The binder covered a largely helical surface of a DUF2007 domain-containing protein from a Gammaproteobacteria bacterium, where a strip of hydrophobic side chains was bordered by acidic residues.

Target sequence: MFSRIAYSTDIAEFVLMTALLRDHGIEVLDMMRAGHVSIAGVDHGFYVQVPESQMIKARRWLTDSEFSHCVITEKTG

Starting nanobody: QVQLVESGGGLVQAGGSLRLSCAASGSIFGKNSPGWYRQAPGKQRDFLAVITRGGIAAYADSVKGRFTISRDNAKNTAYLQMNSLKVEDTAVYYCAANEFGSKSNNYWGQGTQVTVSS

In silico complex, binder last:
């Protein structure tokens, strides 16, 4: 089960976050082909998704980095 | 005054290699993360690669395994090594300095043309 822990509209910011987390042994959902989705002319941002078992560790790594502004706690319904 | 100057572009045959450089004025890369982008005529600017101050690099899927971003902190310079070039890589290549966590502007170079012939 993967959960969203961060969000960015900037592809460079997103790919760096995923690289940082993977460097620390955290599994990040592979969205390389779907990392930027344009549907009917609407651009979407990028969600960093990790297994629920790693959420707390992953959020801590991001919060202690230059990407703390990307961390989210919002749930989607 | 902040300036980014790209160099190393040119004409190269498919399958060839090219190394781009981005020289930054001042210490811009001490605070900002270097990135490389490209834009082909009539297309949107595409992200290619970015690297942190600590050396963590990330790539767009389309260039992973072929392109390598690096930096030389002493020279305040970023590099893009491009191998196994394809005609589809033909574009103007731009260097950027990204300041994450700020709404302030990214800084961009003027671009360098890379043309890959078959």
């Amino acid at each position: 089960m993967f959960s969203r822990i961060a969000y960015s509209t900037d592809i460079a910011e997103f790919v760096l976050m995923t690289a940082l987390l993977r460097d620390h042994g955290i599994e990040v959902l592979d969205m390389m082909r779907a990392g930027h989705v344009s549907i009917a002319g609407v651009d979407h941002g990028f969600y960093v998704q990790v297994p629920e078992s790693q959420m707390i560790k992953a959020r801590r790594w991001l919060t202690d980095s230059e990407f703390s502004h990307c961390v989210i706690t919002e749930k989607t319904g | 005054q902040v300036q980014l100057v790209e160099s190393g572009g040119g004409l190269v045959q498919a399958g060839g290699s090219l190394r781009l450089s981005c020289a930054a004025s001042g210490s811009i890369f001490g605070k900002n993360s270097p990135g490389w982008y490209r834009q082909a005529p009539g297309k949107q600017r595409d992200f290619l690669a970015v690297i942190t101050r600590g050396g963590i690099a990330a790539y767009a899927d389309s260039v992973k395994g072929r392109f390598t971003i690096s930096r030389d902190n002493a020279k305040n310079t970023a590099y893009l090594q491009m191998n196994s070039l394809k005609v589809e890589d033909t574009a103007v290549y731009y260097c950027a300095a990204n300041e994450f966590g700020s709404k302030s502007n990214n800084y961009w170079g003027q671009g360098t043309q890379v043309t890959v012939s078959s």

All structures and binding effects described here were computed, and however reasonable they seem, none was measured. Numbering is sequential along each chain and follows no antibody scheme.

At the outset, the binder's framework Phe47 and CDR2 residues Val50, Thr52, Ile56 and Ala58 lay along the target's Ile11, Ala12, Val15, Leu16, Ala19 and Leu20. In CDR3, Phe100 met target Ala12, Glu13, Leu16 and Phe67, while the Gly101 backbone hydrogen-bonded to target His69.

The first candidate, Thr52Asn, raised predicted affinity. Like threonine, asparagine rested against target Leu16, but it added a hydrogen bond to target Glu66, probably because its amide reached farther than the hydroxyl. This became the working design.

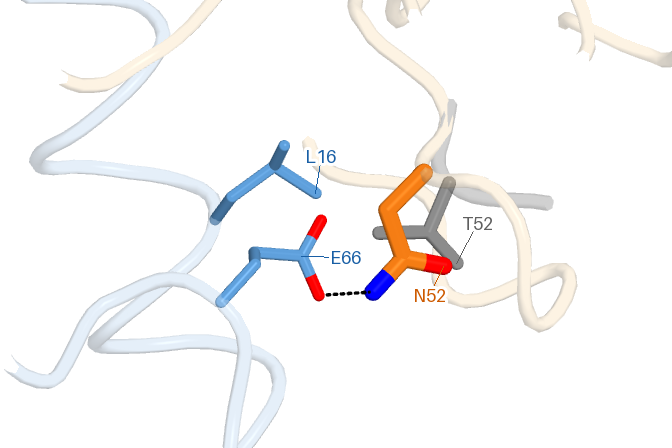
Thr52Asn is shown with the old side chain in gray, the new one in orange, and target Leu16 and Glu66 in blue. The close-ups each come from a single predicted structure, whose polar contacts are dashed; the description keeps to bonds found in a majority of the models.

Val50Glu with Gly101Met made the nanobody far less likely to bind, by the model. No reliable pose emerged. Glutamate may have been poorly tolerated where valine had covered the nonpolar target Ala12 and Leu16, and methionine may have crowded the backbone near target His69, but the effects could not be separated.

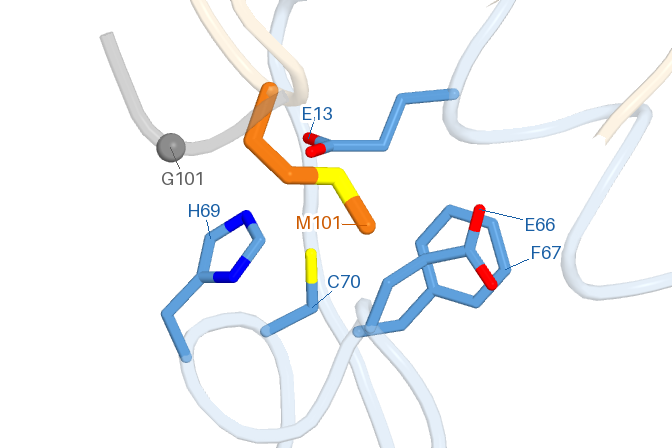
Gly101Met is overlaid on the earlier pose, near target Glu13, Glu66, Phe67 and His69.

Asn52Phe, tested alone, came out far behind in the prediction, and the complex could not be placed with confidence. A phenyl ring cannot replace the amide's hydrogen bond to target Glu66, and its bulk may have fitted badly beside target Leu16.

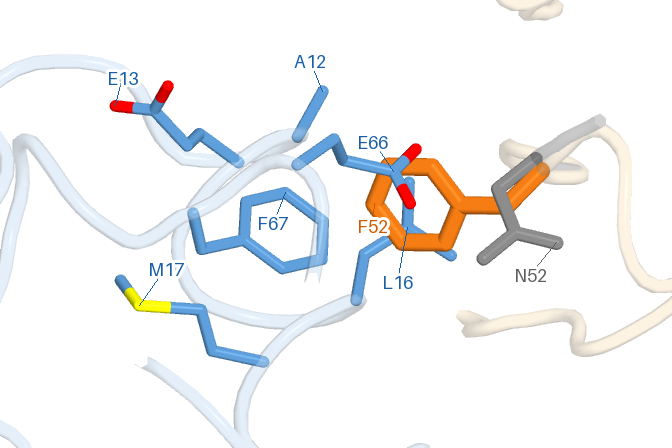
Asn52Phe is overlaid on the earlier pose, beside target Leu16, Glu66 and Phe67.

The CDR3 pair Asn98Leu and Asn106Ile left predicted affinity essentially unchanged and was not kept. Neither asparagine had engaged the target consistently. Leu98 only grazed target Ala12 and Ile106 found no lasting partner, so the added hydrophobic surface apparently went unused.

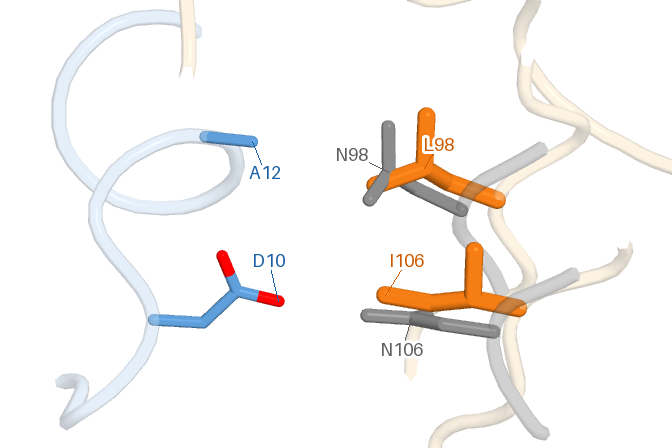
Asn98Leu and Asn106Ile are shown with target Asp10 and Ala12.

With Asn98Tyr and Gly101Val, predicted affinity fell sharply, leaving no trustworthy pose to interpret. Branched valine might have distorted the backbone that bonded to target His69, although the large tyrosine could also have been responsible.

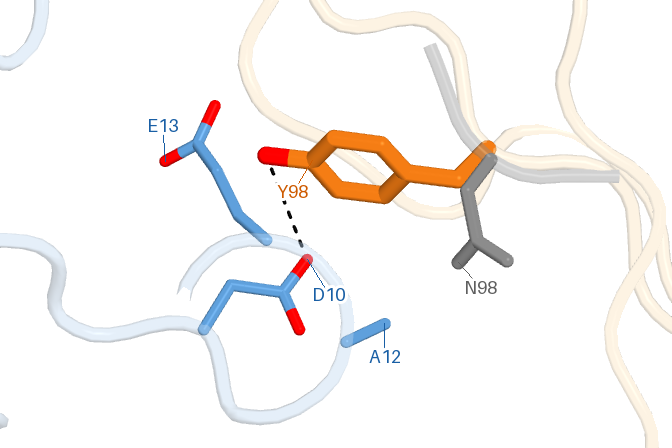
Asn98Tyr is shown with target Asp10, Ala12 and Glu13.

The candidate carrying Ile56Leu and Ser102Leu outperformed the working design in silico and replaced it. Leu56 kept isoleucine's contacts with target Ala19 and Leu20 and also reached Leu16. Position 102 in CDR3 made no stable contact before or after, and binder Phe100 lost target Phe67. Fuller coverage of the helix was a plausible cause, though neither mutation was tested alone.

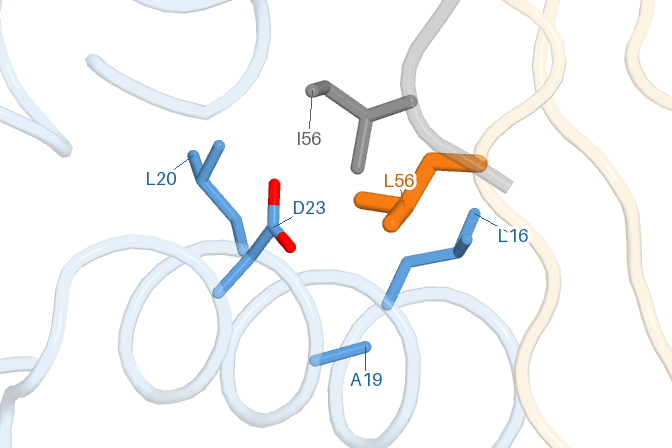
Ile56Leu is shown with target Leu16, Ala19, Leu20 and Asp23.

Together, Asn52Trp and Asn98Ile were expected to reduce affinity. Tryptophan kept a hydrogen bond to target Glu66 and spread over Leu16, Leu20 and Phe67, while Ile98 lost asparagine's faint contacts with target Asp10 and Ala12. New interactions appeared, including a salt bridge from binder Arg53 to target Glu66. However, binder Val50, Leu56 and Gly101 lost target Ala12, Leu16 and His69, respectively, suggesting that the large ring had displaced established contacts.

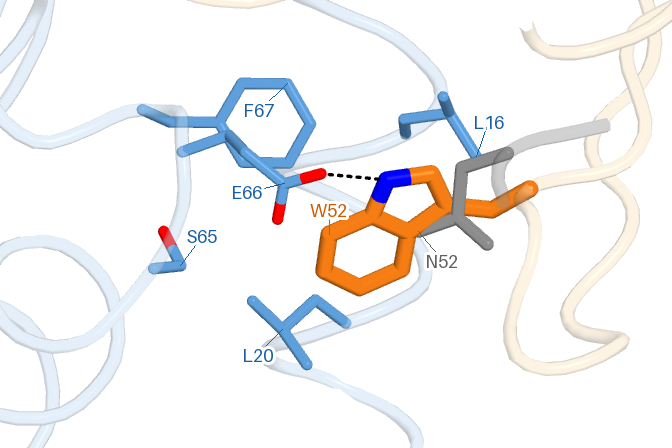
Asn52Trp is shown among target Leu16, Leu20, Glu66 and Phe67.

Pro34Ile with Asn98Lys came out ahead in the prediction, and both were carried forward. Where asparagine had merely brushed the surface, lysine formed a salt bridge with target Asp10 and lay against Ala12. Binder Phe100 also regained target Phe67. Charge pairing offered the simplest explanation, but CDR1 position 34, which had no persistent target contact in either form, may have helped indirectly.

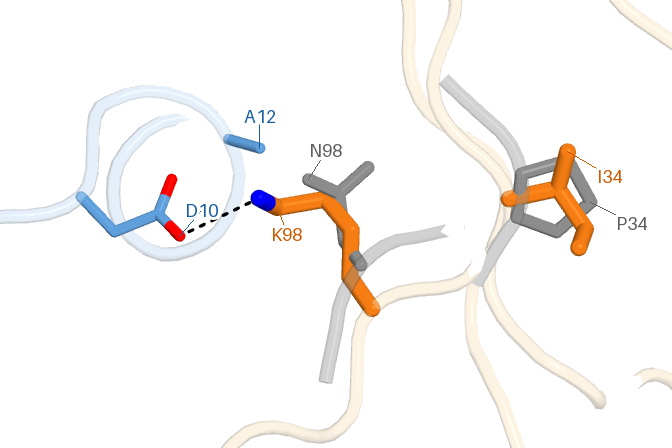
Asn98Lys and Pro34Ile are shown with target Asp10 and Ala12.

Combining Ser33Tyr and Asn52Ile lowered predicted affinity greatly. In CDR1, serine had scarcely touched the target, whereas tyrosine hydrogen-bonded to its Asp10 and covered Ala12, Glu13 and Leu16. Yet Ile52 could not bond to target Glu66, and binder Lys98 and Phe100 both lost target Ala12. These losses may have outweighed the gains.

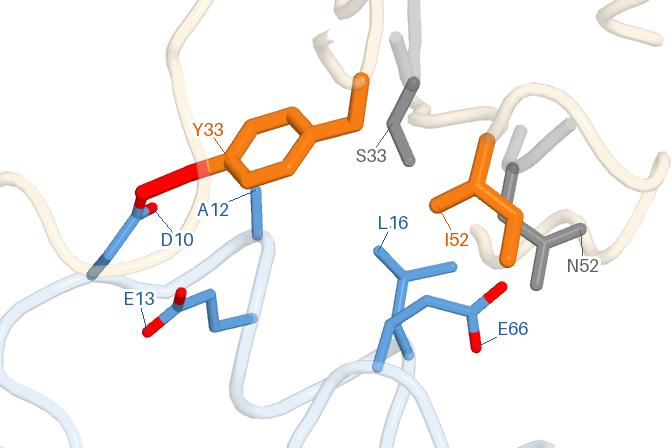
Ser33Tyr and Asn52Ile are shown with target Asp10, Ala12, Glu13, Leu16 and Glu66.

Gly101Ala finished about level with the working design in the prediction and was not adopted. The backbone hydrogen bond to target His69 gave way to a glancing contact, and binder Lys98 left target Ala12. Neither interaction therefore seemed essential.

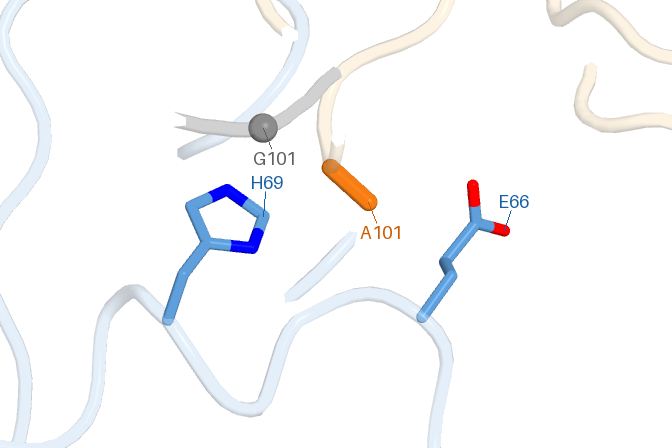
Gly101Ala is shown with target Glu66 and His69.

The reversion Leu56Ile, paired with Leu102Tyr, underperformed in silico. Tyrosine preserved a contact with target His69 that Leu102 had by then acquired. Ile56, however, no longer reached target Leu16, nor did binder Ala58, and Asn52 lost its bond to target Glu66. This was consistent with leucine's shape seating CDR2 better on the helix.

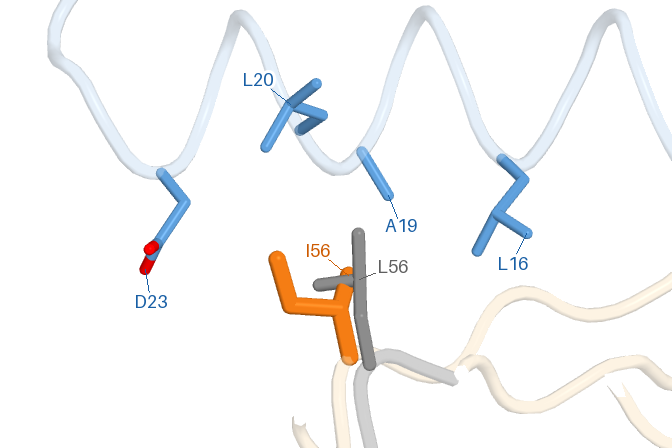
Leu56Ile is shown with target Leu16, Ala19, Leu20 and Asp23.

Asn52Ser with Leu56Ala was expected to reduce affinity substantially. Serine stayed against target Leu16 but made no bond to Glu66, while alanine gave up target Ala19 and Leu20 and hardly met Leu16. Both side chains were probably too short, and a new salt bridge between binder Arg53 and target Glu66 did not compensate.

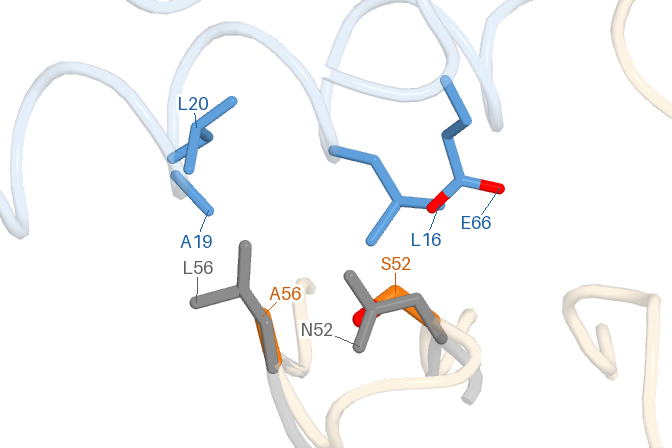
Leu56Ala and Asn52Ser are shown with target Leu16, Ala19, Leu20 and Glu66.

Leu56Val and Ala57Ile left the candidate far behind in the prediction. The shorter valine lost target Leu20, Ile57 remained as marginal to the interface as alanine had been, and binder Ala58 lost target Leu16. Extra bulk next door apparently could not replace leucine's reach.

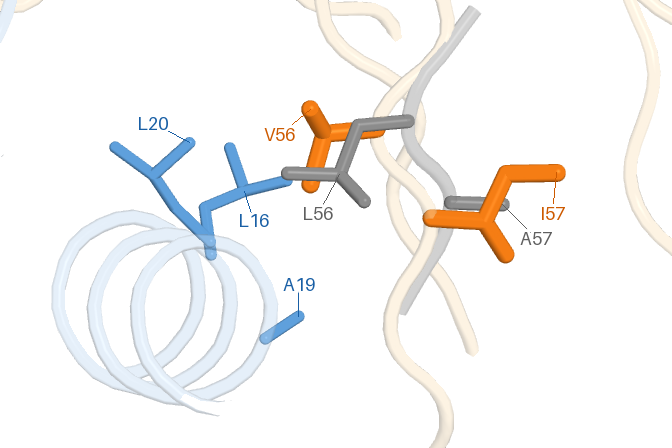
Leu56Val and Ala57Ile are shown with target Leu16, Ala19 and Leu20.

The triple mutation Ala58Gly, Phe100Tyr and Gly101Ala was expected to enhance affinity and entered the working design. Tyr100 kept the ring's contacts with target Glu13, Leu16 and Phe67 and exchanged Ala12 for Asp10, to which it hydrogen-bonded, presumably through its hydroxyl. Ala101 traded the bond to target His69 for contact with Glu66, and binder Lys103 settled against that histidine. Gly58 retained only a trace of contact with target Val15, and Lys98 lost target Ala12. Tyrosine was an appealing explanation, but its contribution was not isolated.

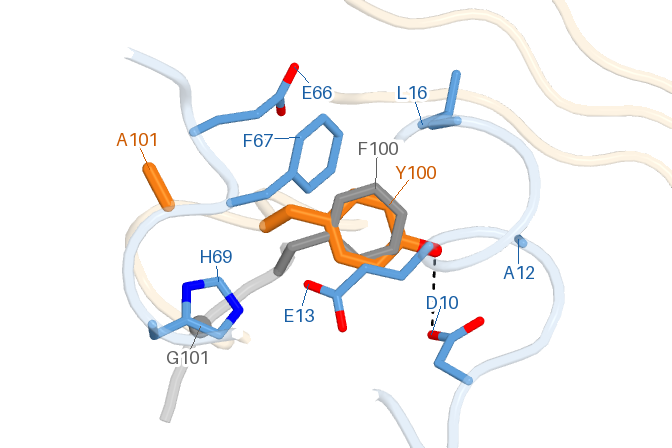
Phe100Tyr and Gly101Ala are shown with target Asp10, Glu13, Leu16, Glu66, Phe67 and His69.

After Val50His and Asn52Trp, the model rated binding much less likely and found no dependable pose. Two large rings replacing compact residues over target Leu16 may have overfilled the space.

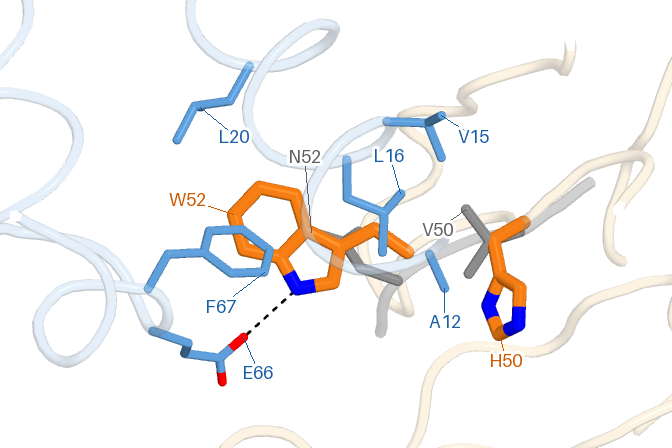
Asn52Trp and Val50His are shown with target Ala12, Leu16, Leu20 and Glu66.

Gly58Leu with Lys103Pro underperformed severely in silico, again without a credible pose. Leucine may have collided with the helix near target Val15, while proline removed the side chain lying on target His69 and could have reshaped CDR3.

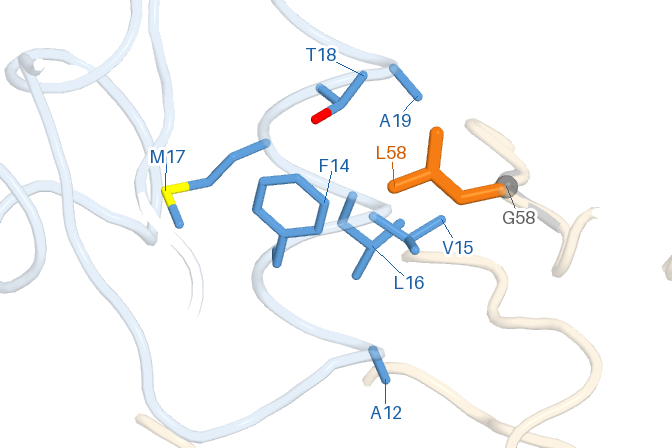
Gly58Leu is overlaid on the earlier pose, near target Val15, Leu16 and Ala19.

The best design overall thus carried Pro34Ile, Thr52Asn, Ile56Leu, Ala58Gly, Asn98Lys, Phe100Tyr, Gly101Ala and Ser102Leu. It came out far ahead of the starting nanobody in the prediction, with a confidently modelled interface.

Final sequence: QVQLVESGGGLVQAGGSLRLSCAASGSIFGKNSIGWYRQAPGKQRDFLAVINRGGLAGYADSVKGRFTISRDNAKNTAYLQMNSLKVEDTAVYYCAAKEYALKSNNYWGQGTQVTVSS

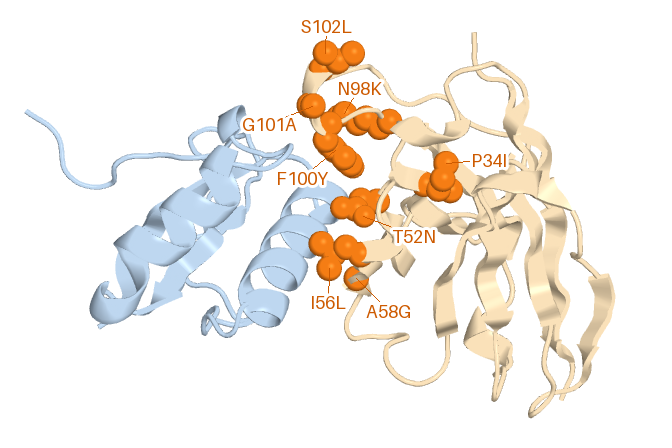
The final complex is shown with the target in pale blue, the binder in pale orange and the mutated side chains as orange spheres.

The predictions favored a binder that covered the target's hydrophobic helix with Phe47, a compact Val50 and a Leu56 able to span target Leu16, Ala19 and Leu20. At the acidic borders they favored polar partners: Asn52 for target Glu66, and a positive Lys98 and a hydrogen-bonding aromatic Tyr100 for target Asp10. Binder positions 58 and 101 fared best as glycine or alanine, and Lys103 supplied contact with target His69. Binder Lys64 remained near the like-charged target Arg22, a possible liability that went untested.

The predictions disfavored candidates with charged or bulky residues at binder position 50, hydrophobic or shortened ones at 52, shorter or beta-branched ones at 56, and larger ones at 58 or 101, although most of this evidence came from combined mutations. Additional contacts alone did not ensure higher predicted affinity, particularly when the fit of CDR2 against target Leu16 and Glu66 was disturbed.